# Antibody Fv design against an Rrf2 family transcriptional regulator

The target is an Rrf2 family transcriptional regulator from Anaerolineae.

Target sequence: MNEAVHNYIRTKKIDSFQKLRLLLFLHRHPHMRVSSQELAHRLHLGDTLLIETILADLRQSGLVTQMGNNYQLPDEPELKLYLQQLASAFEHPVTRQELLKQVKPTRVPAPL

Starting Fv, numbered sequentially along each chain: VH: EVQLVESGGGLVQPGGSLRLSCAASGLTLNDNATRWVRQAPGKGLEWVSLIALFNLTFYADSVKGRFIISRHNSKNILYLQMNSLRAEDTAVYFCARRDGQGNKRVWGQGTAVTVSA VL: DIQLTQSPSFLSASVGDRVTITCRASQGIYGSLAWYQQKPGRAPKLLIYAADYLQSGVPSRFSGSGSGTVFTLTISSLQPEDFATYYCQQTYSIPLTFGQGTKLEIK

Here is the predicted structure of the unmutated complex.
Amino acid sequence: MNEAVHNYIRTKKIDSFQKLRLLLFLHRHPHMRVSSQELAHRLHLGDTLLIETILADLRQSGLVTQMGNNYQLPDEPELKLYLQQLASAFEHPVTRQELLKQVKPTRVPAPL
Amino acid sequence: EVQLVESGGGLVQPGGSLRLSCAASGLTLNDNATRWVRQAPGKGLEWVSLIALFNLTFYADSVKGRFIISRHNSKNILYLQMNSLRAEDTAVYFCARRDGQGNKRVWGQGTAVTVSA
Amino acid sequence: DIQLTQSPSFLSASVGDRVTITCRASQGIYGSLAWYQQKPGRAPKLLIYAADYLQSGVPSRFSGSGSGTVFTLTISSLQPEDFATYYCQQTYSIPLTFGQGTKLEIK
Repeated sequence: MNEAVHNYIRTKKIDSFQKLRLLLFLHRHPHMRVSSQELAHRLHLGDTLLIETILADLRQSGLVTQMGNNYQLPDEPELKLYLQQLASAFEHPVTRQELLKQVKPTRVPAPL
Repeated sequence: EVQLVESGGGLVQPGGSLRLSCAASGLTLNDNATRWVRQAPGKGLEWVSLIALFNLTFYADSVKGRFIISRHNSKNILYLQMNSLRAEDTAVYFCARRDGQGNKRVWGQGTAVTVSA
Repeated sequence: DIQLTQSPSFLSASVGDRVTITCRASQGIYGSLAWYQQKPGRAPKLLIYAADYLQSGVPSRFSGSGSGTVFTLTISSLQPEDFATYYCQQTYSIPLTFGQGTKLEIK
């Protein structure tokens, strides 16, 4: 995996698969303004609290902006360059595996 | 709150050099892009340069190859090294950045540069 | 590079008037447009970001609209303190170009 992508994940604290999914969704829809409820629906997540927690973390890292009840990627064209590299790493099978290992949750899943 | 203070402006002859500083204070630990914008006397605003995360730099064509934007992390200071100055570089120079949780923009007061024989 | 053309370049209006300033981009920029107010000898002040979001602390008589290539800044009831030059700036791509400015005089 490209060193720039590794550094970006670490620096921006992209430390869960759901954060990565949400960022890649917004990157594919770069001018979309969406509520937490609409994001929960689009990402097939039934837990609005989880989405709101993720959005708060991403806002703190400077990866989303809040505009009233809606969220959007920041209006920073240089950010697009970093997100393109992240999306490219996700599309390639080898770098995707490396990316998913880096963003995996640190918590052990609960037993069945 | 973020405050930005520019310094280093002055009078310089054509072909000379000058280094501007932009000192940041307050809660600005976010590594958002920082910009230089200039305004010639009686004229409009002109974007000059930008430095982003991992020292990615961009310049307006009018200054490319002559101006160098850089950052000193330990001093929370942004620099603009201006070389081979021309009369058309005469302007007030502002630094600006996005701050914190959104699209809030913080501007310094500006520092004046005059390039004249 | 994306060019921004403001109209009018100069505007004279009375207190209480509704004022509209237009910014036209040379290509589509979606909603990536900001409006600034600048008074003589001062740094620019952000009024509107993302085409239509009012910056915190800016009076509600200011509003923005538009998307794509045509954007407007509206002052619904002009006040004496609104004497200034107004600039649009596109934030869609580098270089981060400005419009040429609109000087608003209050009569």

All structures and outcomes here are computed predictions, and none has been tested experimentally.

## Candidate 1: VH F54P, VL G31E, VL S93T

VH F54 in CDR-H2 rests against the target's helical N7 and Y8. VL G31 has no steady contact, and VL S93 grazes target P77. The calculation strongly disfavors this candidate. It yields no reliable pose, so the cause is unclear, and the starting design stays.

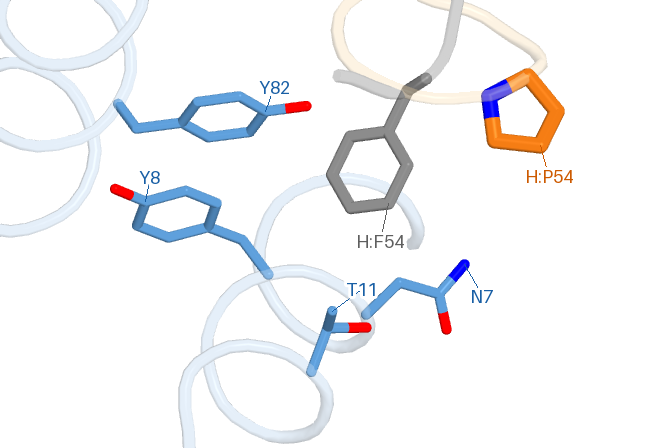
VH F54P near target N7, Y8, T11 and Y82, with the old side chain gray, the new one orange and target residues blue. Dashes in these pictures mark polar contacts in a single prediction; the text follows the consensus of the predictions, so the two can differ.

## Candidate 2: VL Y30E, S32Y, Y53N

VL Y30 lies against target H31, and VL S32 hydrogen-bonds to target D75. VL Y53 covers target R33 and M67 and bonds to the M67 backbone. The modelled interface deteriorates sharply, leaving no trustworthy pose. Disturbing these contacts together may be too much.

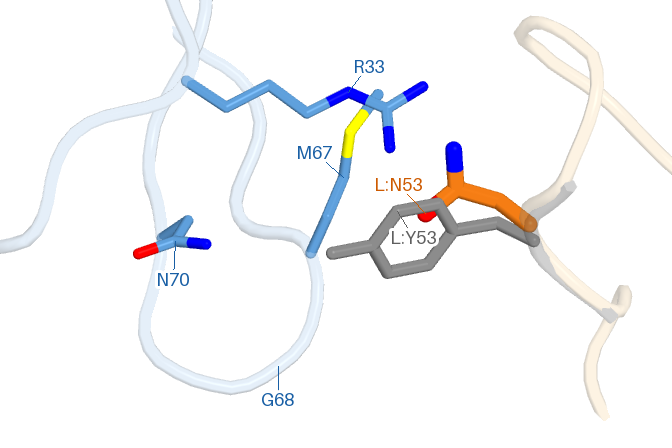
VL Y53N, laid onto the earlier design's pose, with target R33, M67, G68 and N70.

## Candidate 3: VH N30D, L50R, R98T

VH N30 has no steady partner, and VH L50 brushes target E78. VH R98 in CDR-H3 packs against target P74 and forms a salt bridge with E76. The modelled interaction gets much weaker, and the Fv's placement becomes uncertain. Losing that arginine or burying a new one could be responsible.

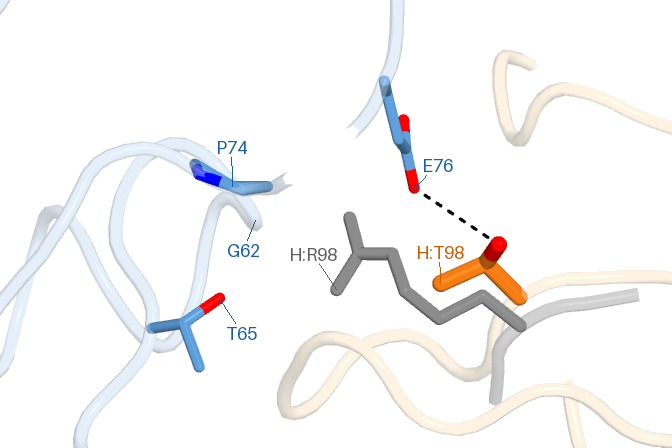
VH R98T with target G62, T65, P74 and E76.

## Candidate 4: VH N32D, VL G31E, VL S93T

Neither VH N32 in CDR-H1 nor VL G31 in CDR-L1 holds the target steadily, and VL S93 only skims target P77. The modelled interface improves, making this the best design so far.

VH D32 forms a salt bridge with target K12, VL E31 lies against target R33, and VL T93 remains marginal. VH R98 loses its bridge to target E76. Acids beside basic target residues plausibly help, though no mutation is isolated.

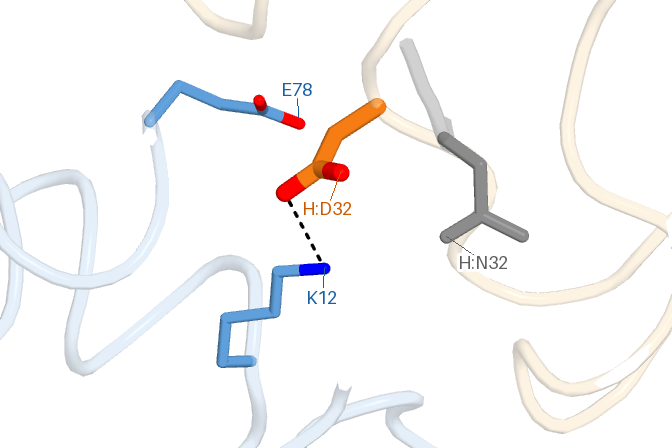
VH N32D with target K12 and E78.

## Candidate 5: VH F54P

The VH F54 ring sits on target N7 and Y8. With proline there, the modelled interaction gets much weaker, and candidate 4 stays. VH P54 reaches only target A4, and VH L53 slips off target Y8. In this background, the lost helix coverage apparently goes uncompensated.

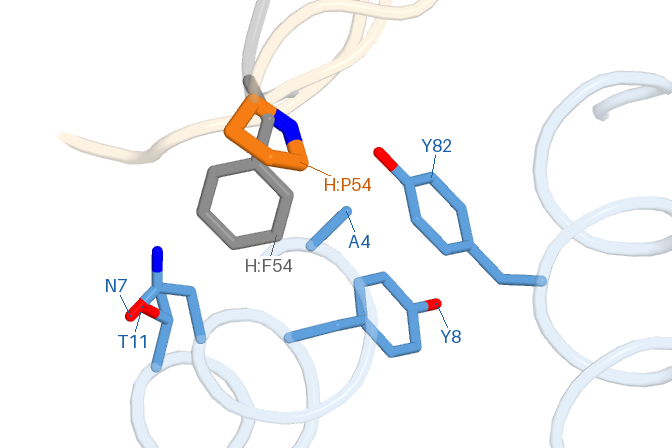
VH F54P with target A4, N7, Y8, T11 and Y82.

## Candidate 6: VH G102R, VL Y30S, VL S32L

VH G102 lightly touches target T65, while VL Y30 and S32 engage target H31 and D75, respectively. This combination is heavily disfavored by the calculation and has no dependable pose. Leucine cannot donate serine's hydrogen bond, which is one possible cause.

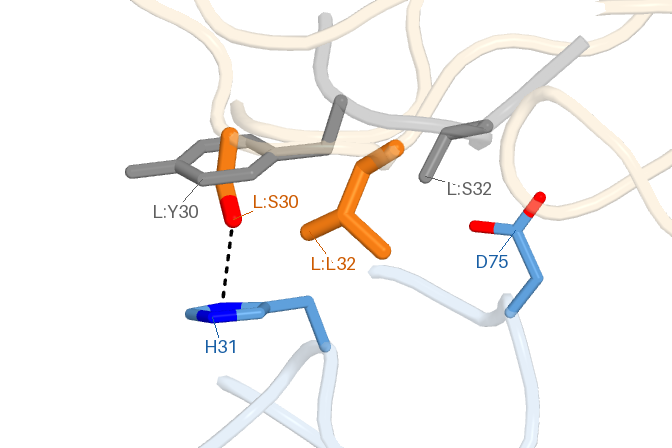
VL S32L and Y30S with target H31 and D75.

## Candidate 7: VL Y30L

VL Y30 leans on H31 in a target loop. The modelled interface deteriorates with leucine. VL L30 still meets H31, but VL Y92 no longer does. A purely aliphatic side chain may suit histidine less well than an aromatic or polar one.

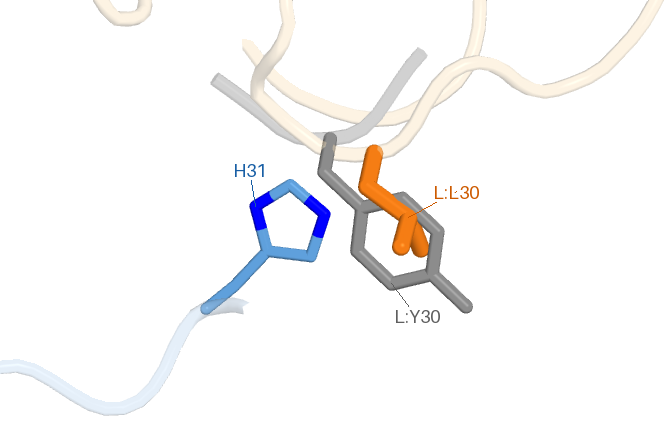
VL Y30L with target H31.

## Candidate 8: VL S32E, A50Q, T91F

VL S32 and T91 hydrogen-bond to target D75, and the VL A50 backbone bonds to target R33. The modelled interaction gets far weaker, with no credible pose. Replacing the hydroxyls with an acid and a bulky ring probably repels or crowds D75.

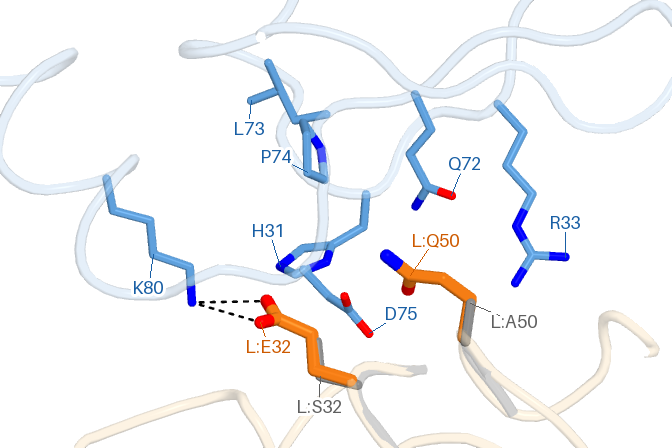
VL A50Q and S32E with target H31, R33, Q72, L73, P74, D75 and K80.

## Candidate 9: VH G100I

VH G100 in CDR-H3 makes no lasting target contact. The calculation favors isoleucine, and this becomes the best design so far. VH I100 settles against target G62, although VH D32 loses its bridge to target K12. Glycine leaves the target backbone exposed, likely offering a surface for a hydrophobic side chain.

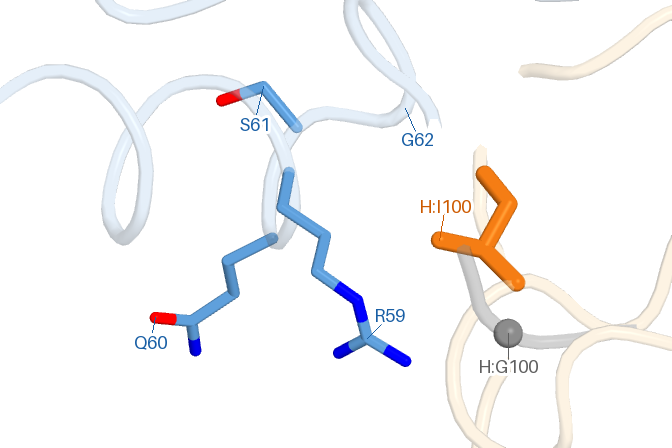
VH G100I with target R59, Q60, S61 and G62.

## Candidate 10: VL D52L

VL D52 in CDR-L2 forms a salt bridge with target R33. The modelled interaction gets weaker. Leucine hardly reaches R33, and VH L50 loses contact with target E78. The missing charge pair is the simplest explanation.

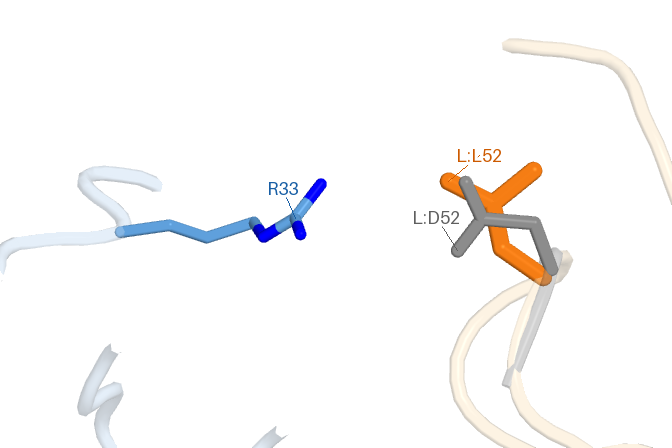
VL D52L with target R33.

## Candidate 11: VL L96V

VL L96 in CDR-L3 packs against target P77. The modelled interface is about as good with valine, so candidate 9 stays.

VL V96 only grazes P77. VH D31 gains a backbone hydrogen bond to target K12, and VH R35 a salt bridge to target E78. However, VH R98 nears the like-charged K12, and VH L53 leaves target T11. These shifts may cancel out.

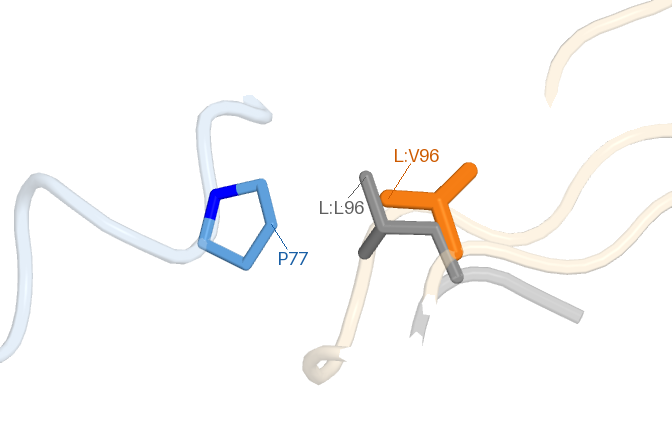
VL L96V with target P77.

## Candidate 12: VH R35T, VH N103K, VL A50V

VH R35 pairs with target E76, VH N103 brushes target R59 and T65, and the VL A50 backbone bonds to target R33. The modelled interface deteriorates markedly.

VL V50 keeps its bond and adds packing on target M67 and D75. VH T35 and K103 find no steady partners, and VH R98 and I100 release target G62. The lost salt bridge and loosened CDR-H3 probably outweigh the added packing.

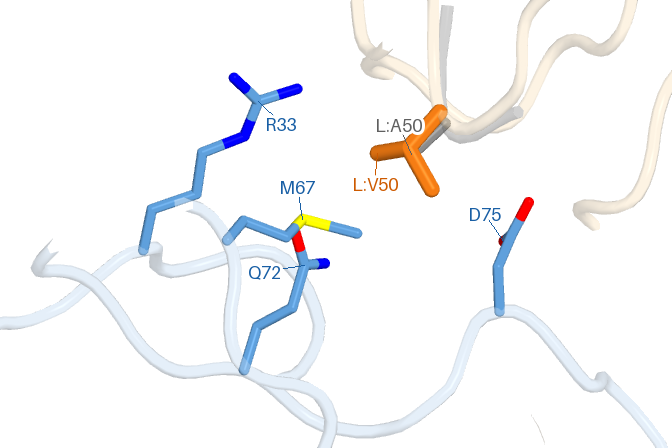
VL A50V with target R33, M67, Q72 and D75.

## Candidate 13: VH D32L, A33R, R98S

VH D32 sits near the like-charged target E78, against which VH A33 packs. VH R98 touches target E76 and bonds to the G62 backbone. The calculation strongly disfavors the candidate and cannot place it reliably. Arginine may not fit alanine's space, and serine probably lacks the reach of VH R98.

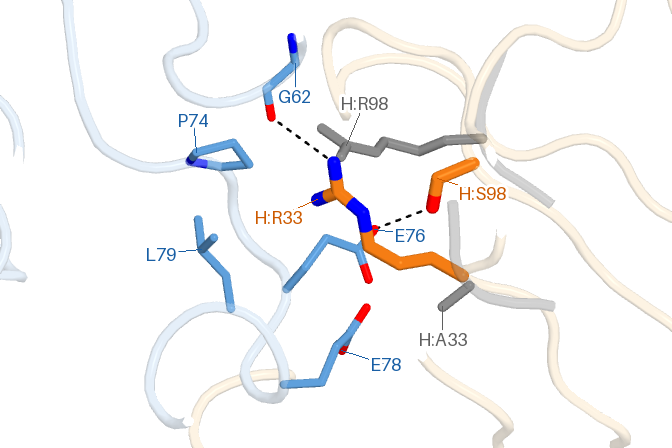
VH A33R and R98S with target G62, P74, E76, E78 and L79.

## Candidate 14: VH F54P, VL Y30E, VL L96T

VH F54 covers target N7 and Y8, VL Y30 meets target H31, and VL L96 meets target P77. The modelled interaction gets stronger, giving a new best design so far.

VH P54 packs against target A4 and N7, VL E30 hydrogen-bonds to H31, and VL T96 stays on P77. VH D31 and D32 engage target K12, and VH R35 bridges to target E78. Some packing by VH L50, VH A52 and VL Y92 disappears. The polar gains may compensate, but credit cannot be assigned. VH F54P and VL Y30E both appear in earlier disfavored candidates, so context seems to matter.

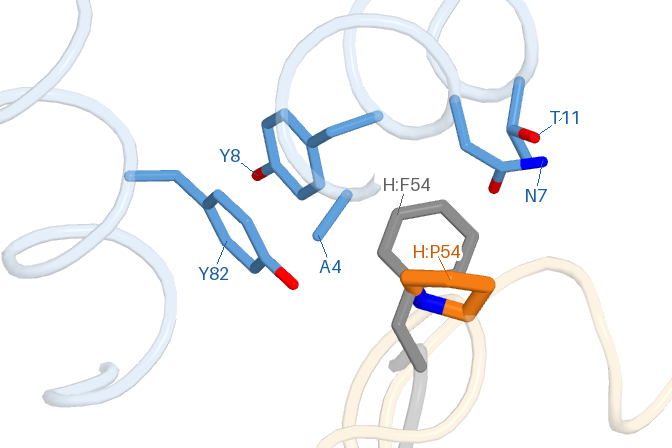
VH F54P with target A4, N7, Y8, T11 and Y82.

## Candidate 15: VH P54F, VH F58N, VL Y92F

VH P54 touches target A4 and N7, VH F58 rests on target L81, and the VL Y92 backbone bonds to target K80. The calculation finds little difference, and candidate 14 stays.

VH F54 covers target N7, Y8 and Y82, and VL F92 keeps the backbone bond. VH N58 loses L81, and VH D32 its bridge to target K12. Better helix coverage may offset these losses.

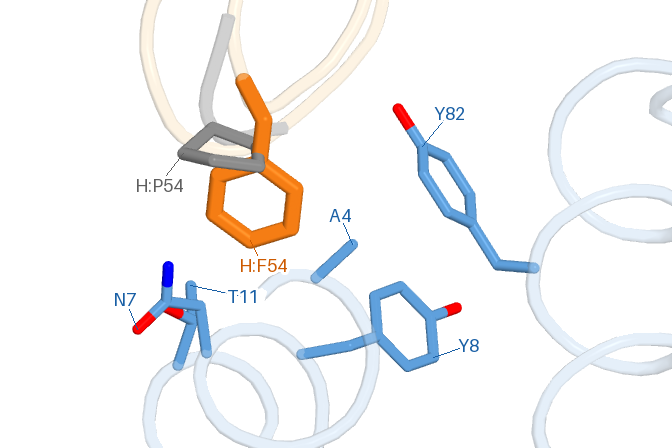
VH P54F with target A4, N7, Y8, T11 and Y82.

## Candidate 16: VH L53P, VH I100V, VL Y53T

VH L53 packs against target T11 and K12, with a backbone bond to Y82. VH I100 spans target R59, S61 and G62. VL Y53 covers target M67 and bonds to the G68 backbone. The modelled interface deteriorates.

VH P53 keeps only the Y82 bond, and VH V100 only G62. VL T53 stays on M67 and bonds to target R33, but VL Y49 and A50 lose contacts. The smaller side chains probably cover too little surface.

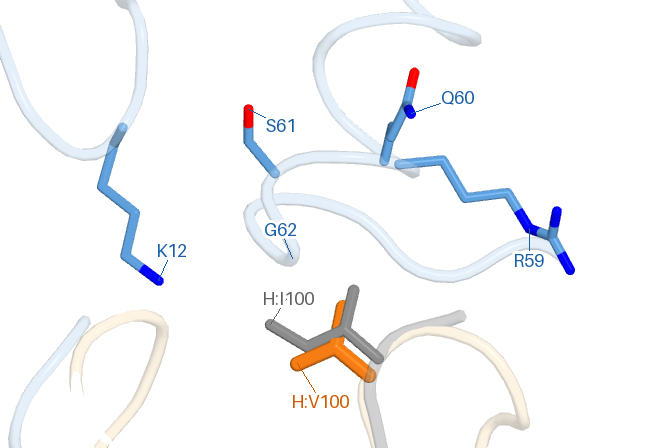
VH I100V with target K12, R59, Q60, S61 and G62.

## The final design

Candidate 14 is best overall, with a confidently modelled interface that the calculation strongly favors over the start. It carries VH N32D, F54P and G100I, and VL Y30E, G31E, S93T and L96T.

Final Fv: VH: EVQLVESGGGLVQPGGSLRLSCAASGLTLNDDATRWVRQAPGKGLEWVSLIALPNLTFYADSVKGRFIISRHNSKNILYLQMNSLRAEDTAVYFCARRDIQGNKRVWGQGTAVTVSA VL: DIQLTQSPSFLSASVGDRVTITCRASQGIEESLAWYQQKPGRAPKLLIYAADYLQSGVPSRFSGSGSGTVFTLTISSLQPEDFATYYCQQTYTIPTTFGQGTKLEIK

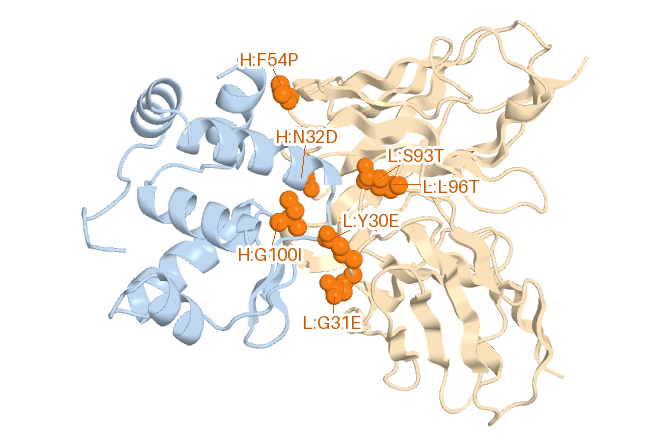
The final complex, with the target pale blue, the Fv pale orange and side chains changed from the start as orange spheres.

## What the predictions favor

The predictions favor complementary charges: VH R35 and R105 at the target's acidic E76–E78 patch, VH D32 near target K12, and VL D52 against target R33. Glutamates at VL 30 and 31 hydrogen-bond to target H31, while small hydroxyl side chains at VL 32 and 91 suit target D75.

Packing comes from VH I100 at target G62, VH L53 at target T11, and VL Y49 and Y53 at target M67. VH 54 accepts phenylalanine or, in some backgrounds, proline, and VL 96 tolerates smaller residues.

Avoid leucine at VL 30 or 52, each disfavored on its own. Enlarging VL S32, replacing VH R35 or R98, and shrinking several packing residues also look risky, though that evidence comes only from combined mutations.